Designing a minibinder against Peptidase M15

The target is Peptidase M15 from Prevotella ruminicola, possibly a single domain of the protein, and the binder is a 63-residue minibinder.

Target sequence: MWLEVLRKRYNERYGHAEPVVINSGYRSPQLNRKVGGEPTSNHLTGCAADIRVYGKEQLLRYATILLDYADETHQDFDELLMEKNRHNKPWLHFAVRPQGNRRKTDFMVV

Starting binder: MRERFLRSPLGRRVRAAVPESVLEEIAPVADRLTPRELGRLYAAALPPDVGARPIAEFEREFA

Here is the predicted structure of the unmutated complex.
């Protein structure tokens, strides 16, 4: 639901015909440990997606769409994190749990 | 839009509360975003106990 809304609104609003690409979703405990993920990671329960973006413009536009949707529908997400690596390559981490959603937003280097 | 926002009473509160590093991440693309998009992003960067009221004020003032 959230990702389909993201795809449709981004394409309509900014004149694109692109898919939303997921770089990482569910992680097994073994994979999560290998990549240095937290023991409580939303990737362990399949609640998180690392969404590929090309540049900060797409990153921030994706974030605004998801924030707007959450408010319009009175729904909560758990995490909406504008992440990047040490080489300044960004992605959007987005997580929704069945319950206990925190609406945590942040800009992070990982 | 940044200049009008920065001079408003709301803009002064946002700049005082939002980390400079976050402002630096938004600044390079800010001119390509709408006022509404910018307001949403700045509001999301505020502490939770500040967020809801500034969003409503921002949307009213700059919509």
């Amino acid at each position: 639901m959230w990702l389909e809304v993201l795809r449709k609104r981004y394409n309509e609003r900014y004149g694109h015909a692109e898919p939303v690409v997921i770089n990482s979703g569910y992680r097994s405990p073994q994979l999560n440990r290998k990549v240095g993920g937290e023991p409580t990671s939303n990737h362990l329960t399949g609640c998180a997606a690392d969404i590929r973006v090309y540049g900060k413009e797409q990153l921030l536009r994706y974030a605004t769409i998801l924030l707007d949707y959450a408010d319009e529908t009175h729904q909560d997400f758990d995490e909406l994190l504008m992440e990047k690596n040490r080489h300044n390559k960004p992605w959007l981490h987005f997580a929704v749990r069945p319950q206990g959603n925190r609406r945590k937003t942040d800009f992070m280097v990982v | 839009m940044r200049e009008r926002f920065l001079r408003s009473p709301l803009g002064r509160r946002v700049r005082a509360a939002v980390p400079e590093s976050v402002l630096e991440e938004i600044a390079p693309v800010a001119d390509r975003l709408t006022p509404r998009e910018l307001g949403r992003l700045y509001a999301a960067a505020l502490p939770p106990d500040v967020g809801a009221r500034p969003i409503a004020e921002f949307e009213r003032e700059f919509a």

The target's site has a helical part (Y14, K56, E57, L60, R61, T64, L67, D68 and D71) and a strand part (M82, K84, T105, D106 and F107). Every structure and binding effect here is computed, with nothing measured. Each mutant is made from, and compared with, the best design so far, called the template. Changes always refer to binder residues.

1. The starting binder has no reliable pose on the target, so its loop residue R32 has no known partner. Does R32->S sacrifice predicted binding strength? Result: No, it is about the same. The mutant also lacks a reliable pose, leaving no contacts to interpret, and the template stays.

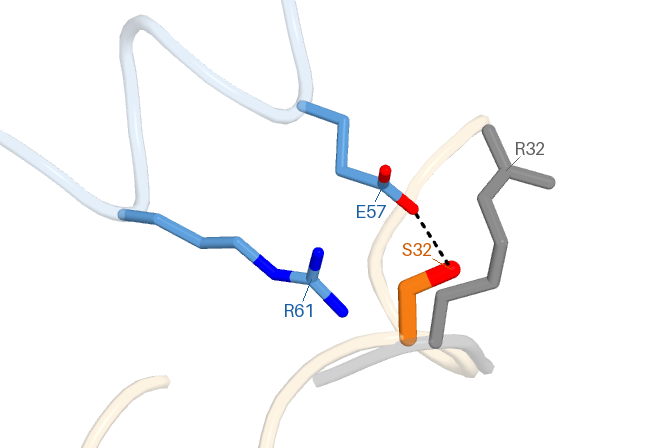
R32->S near target E57 and R61, with the old side chain gray, the new one orange and target residues blue. Throughout, dashed lines are the polar contacts of just the one model drawn; some don't hold up in repeat predictions, and the text doesn't count them.

2. Neither I26 in helix 3 nor R36 in helix 4 has contacts we can assign. Would you expect I26->T + R36->N to bind better or worse than the template? Result: Worse; predicted binding drops. With the pose still uncertain, we cannot say why or which change is responsible. Neither is kept.

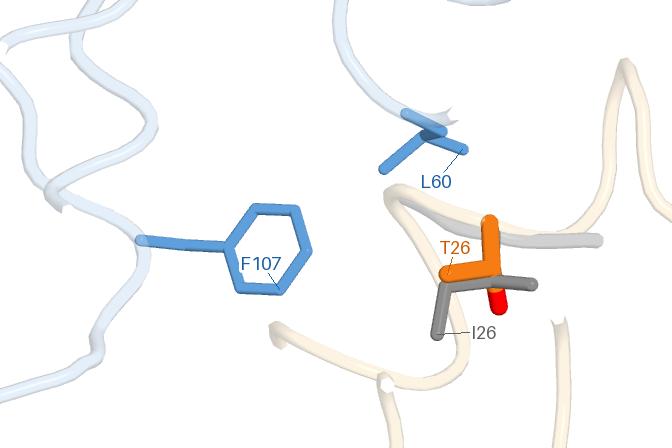
I26->T with target L60 and F107.

3. S21 in helix 3 and R40 in helix 4 likewise have no established partners. Which way, if any, does S21->R + R40->Y move binding? Result: Upward; predicted binding improves, and a defined pose appears. R21 forms a salt bridge with target D106 and a hydrogen bond to the backbone of F107. Y40 lies against target L67, D68 and D71, hydrogen bonding to the aspartates. Arginine suits an acidic partner, while tyrosine offers both a ring for packing and a hydroxyl. Either change or both may drive the gain, and the pair enters the template.

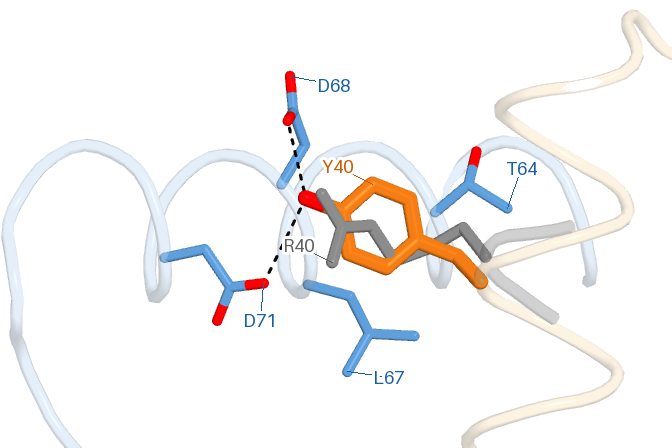
R40->Y with target T64, L67, D68 and D71.

4. E25 in helix 3 forms salt bridges with target K56 and K84 and rests against F107. Is E25->R an improvement over the template? Result: No, it is predicted to be a large step backward, and the binder no longer docks reliably. The likely cause is a positive side chain facing lysines that previously had a negative partner. E25 stays.

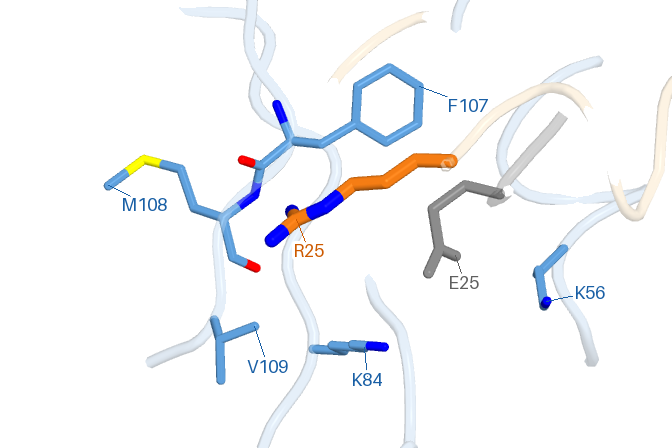
E25->R with target K56, K84 and F107.

5. Loop residue V29 touches target E57, while E37 in helix 4 hydrogen bonds to target Y14 and packs against T64. Does V29->I + E37->D sacrifice binding strength? Result: No, predicted strength is roughly preserved. The larger I29 reaches target L60 as well as E57, while the shorter D37 keeps T64 but loses Y14. Elsewhere, binder R32 leaves target E57 and sits near the like-charged R61, and the binder's R21 salt bridge and E25 contact with F107 disappear. Gains and losses may cancel, and the template is unchanged.

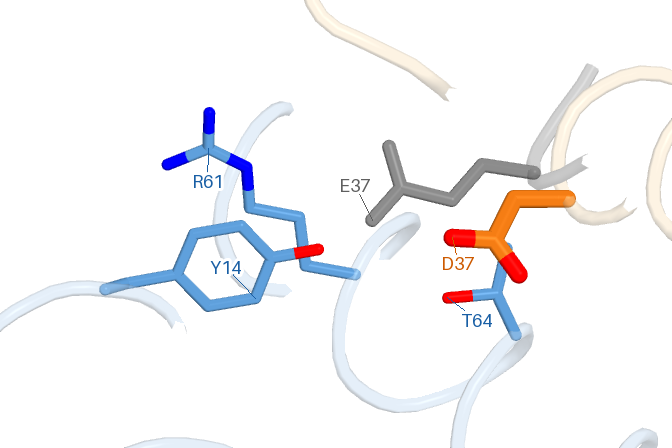
E37->D with target Y14, R61 and T64.

6. L41 in helix 4 sits against target L60 and T64. Should L41->V bind better or worse than the template? Result: Better; predicted binding improves, and V41 is carried forward. Valine keeps only the L60 contact, but binder V29 now reaches target K56 and L60. Perhaps a smaller hydrophobic side chain lets the neighboring loop settle closer. The gain comes even though R21 loses its salt bridge to target D106 and E25 its packing on F107.

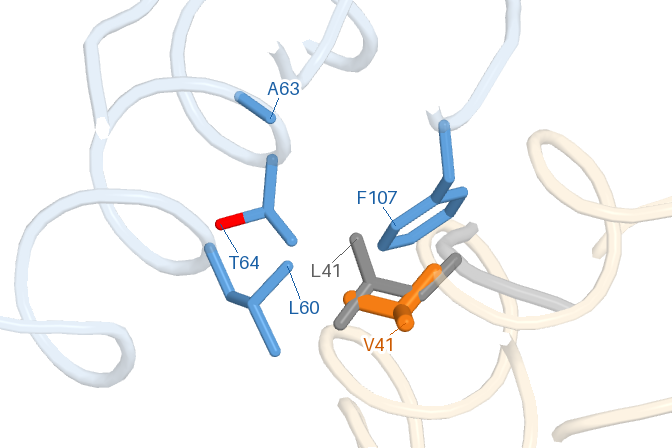
L41->V with target L60, A63, T64 and F107.

7. In helix 3, E25 lies against target K56 and K84 and pairs with their charges, while I26 packs against F107. In which direction, if any, does E25->R + I26->M shift binding? Result: Downward; predicted binding deteriorates sharply, with no dependable pose. E25->R had a similar effect alone, so charge repulsion is a sufficient explanation, and we learn little about methionine at 26. Both changes are dropped.

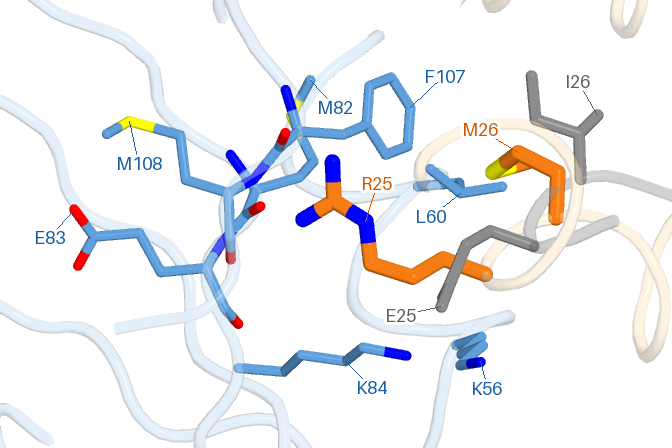
E25->R + I26->M, laid onto the template's pose, with target K56, L60, K84 and F107.

8. Loop residue L33 rests on target L60. Does L33->D improve on the template? Result: No, predicted binding falls a long way and the pose becomes uncertain. Aspartate probably pays to shed its water beside a leucine that offers no polar partner in return. L33 remains.

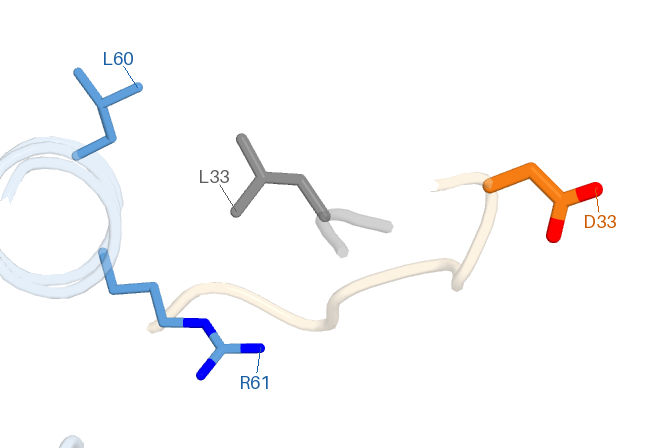
L33->D, laid onto the template's pose, with target L60 and R61.

9. E37 still hydrogen bonds to target Y14 and touches T64. Does E37->H cost binding strength? Result: Yes, the predicted cost is large, and no reliable pose remains. The Y14 bond is unlikely to be the whole story, since the mutant carrying D37 lost it and held level. Histidine's bulkier ring, its lack of negative charge, or both may be at fault. E37 stays.

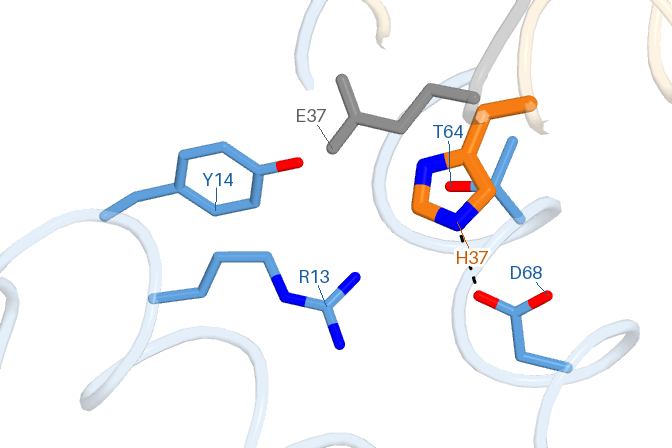
E37->H with target R13, Y14, T64 and D68.

10. G39 in helix 4 makes no lasting contact with the target. Do you expect G39->I to bind better or worse? Result: Better; predicted binding improves, and I39 joins the template. Isoleucine makes no lasting contact either, so the effect seems indirect, perhaps because replacing a flexible glycine steadies the helix. Binder R21 regains its salt bridge with target D106, E25 adds a hydrogen bond involving backbone with K56, and P48 meets R103. Meanwhile binder V29 slips off target L60, and A44 stops packing against T105.

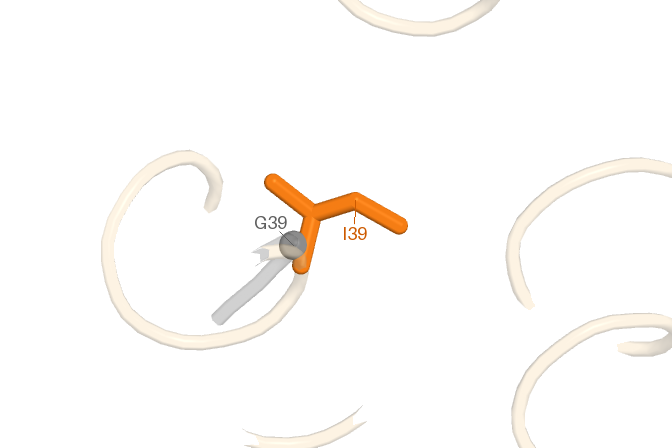
G39->I, with no target residue close enough to be drawn.

11. I55 in helix 5 only grazes target D71. Which way, if any, does binding go with I55->R? Result: Downward; predicted binding deteriorates. R55 does form a salt bridge with D71, and binder E59 no longer sits near the like-charged target D68. But R55 also approaches target R103, and that repulsion, or the loss of isoleucine's packing within the binder, may outweigh the benefits. The template keeps I55.

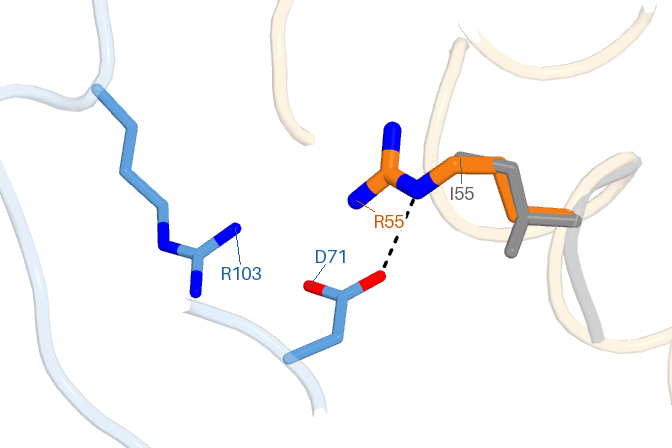
I55->R with target D71 and R103.

12. E25 now has salt bridges with target K56 and K84, packing against K84, and the backbone hydrogen bond with K56. Is E25->M an improvement? Result: No, it is a large predicted setback. M25 packs against K56 and F107 but cannot pair with a charge. Binder R21, L33 and P48 also lose contacts, although A44 regains its packing on target T105. Since neutral and positive replacements both fare badly, the negative charge itself probably matters, and E25 is retained.

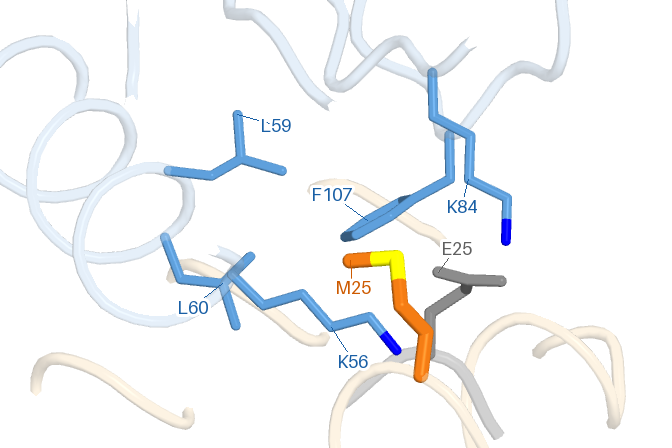
E25->M with target K56, L59, L60, K84 and F107.

13. In the current template, E37 forms a salt bridge with target R61 alongside its Y14 and T64 contacts. Does E37->I sacrifice binding strength? Result: Yes, predicted strength falls steeply, and the binder has no settled pose. A branched hydrocarbon can satisfy neither the arginine nor the tyrosine hydroxyl and, like histidine, may fit poorly here. The change is discarded.

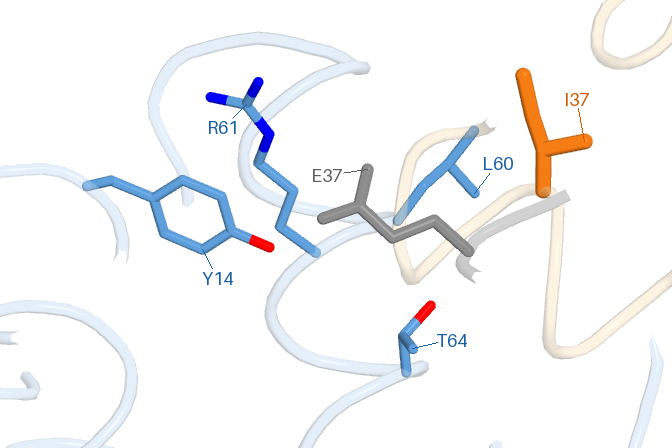
E37->I, laid onto the template's pose, with target Y14, L60, R61 and T64.

14. R36 forms a salt bridge with target D68, and its neighbor E37 engages Y14, R61 and T64. Should R36->H + E37->A bind better or worse than the template? Result: Worse; predicted binding drops. H36 still touches D68 and A37 touches T64, but the polar bonds at these positions are gone, as is binder E25's backbone hydrogen bond with target K56. The drop is milder than with H37 or I37, hinting that a small side chain is easier to accommodate at 37. The two changes cannot be judged separately, and neither is kept.

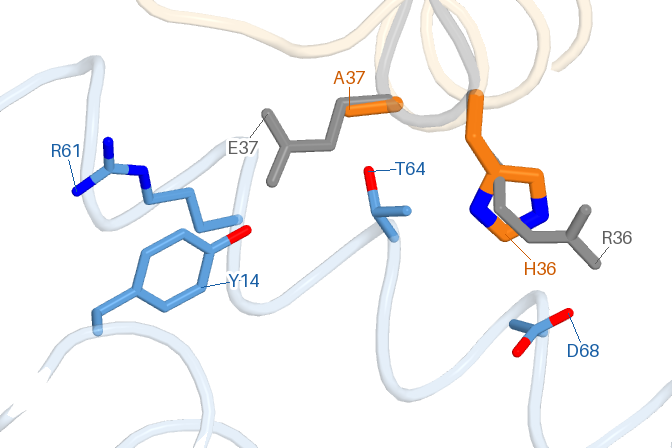
R36->H + E37->A with target Y14, R61, T64 and D68.

15. Neither loop residue D31 nor P54 in helix 5 is in steady contact with the target. In which direction, if any, does D31->G + P54->A move binding? Result: Upward; predicted binding improves, and both changes enter the template. The new residues make no steady contact either. Binder E25 regains target F107 but loses its backbone hydrogen bond with K56, P48 leaves target R103, and E59 is no longer close to the like-charged D68. These shifts do not clearly explain the gain. Glycine may ease the loop and alanine may favor the helix, but neither is tested alone.

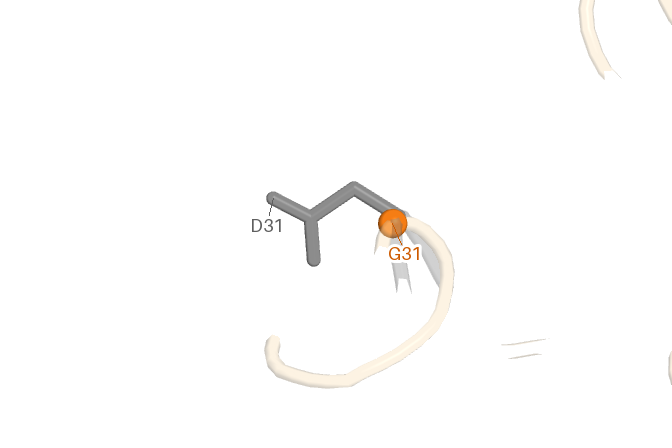
D31->G, with no target residue near enough to be drawn.

16. V41 packs against target L60. Is V41->D an improvement over the template? Result: No, predicted binding is far weaker, with no trustworthy pose. Aspartate is close to valine in size, so its charge is the likely problem. As at position 33, the surface around L60 appears to need a hydrophobic partner. V41 stays.

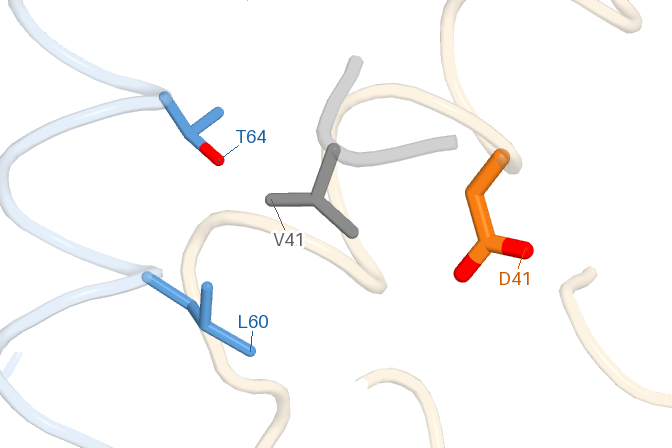
V41->D, laid onto the template's pose, with target L60 and T64.

17. A44 in helix 4 makes a backbone hydrogen bond with target T105. Does A44->G sacrifice binding strength? Result: Yes, the predicted loss is large. G44 merely brushes target T105 and D106, and the hydrogen bond is gone, although binder V41 now reaches target F107. Removing the methyl group probably loosens the helix or its fit against the strand. A44 is kept.

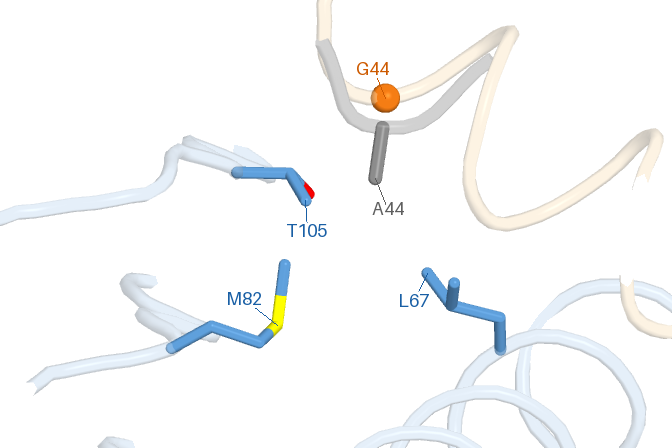
A44->G with target L67, M82 and T105.

The best design is mutant 15, which carries S21->R + D31->G + G39->I + R40->Y + L41->V + P54->A. It is predicted to bind far better than the starting binder, and its interface is modelled with confidence.

Final binder: MRERFLRSPLGRRVRAAVPERVLEEIAPVAGRLTPRELIYVYAAALPPDVGARAIAEFEREFA

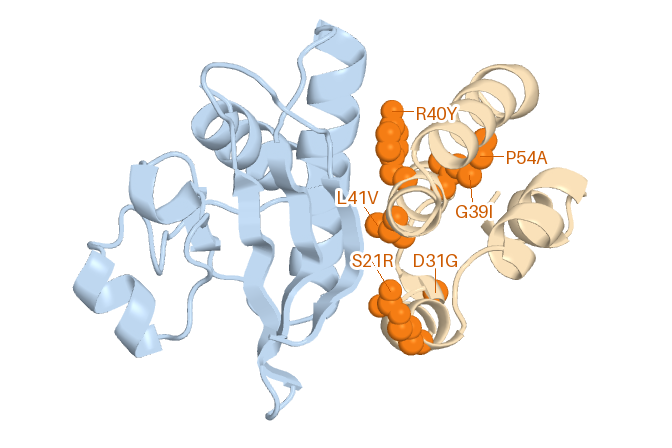
The whole final complex, with the target pale blue, the binder pale orange and side chains that differ from the start as orange spheres.

So what does this target want from a binder? The predictions favor a hydrophobic center, with binder V22, I26, L33, V41 and A45 covering target L60 and F107. At 41, valine does better than leucine. Around that center they favor matched charges, especially glutamate at 25 for target K56 and K84, and an acidic residue at 37 near Y14, R61 and T64.

The favored design also places arginines at 21, 32 and 36 against target D106, E57 and D68, respectively, and tyrosine at 40 across T64, L67, D68 and D71, though none is isolated by a change within a defined pose. Alanine at 44 appears to hold the helix against target T105. Away from the interface, isoleucine is preferred to glycine at 39, and G31 and A54 are favored as a pair.

The predictions argue against aspartate at 33 or 41, loss of the negative charge at 25, histidine or isoleucine at 37, glycine at 44, and arginine at 55, where a new salt bridge comes with a like-charged neighbor.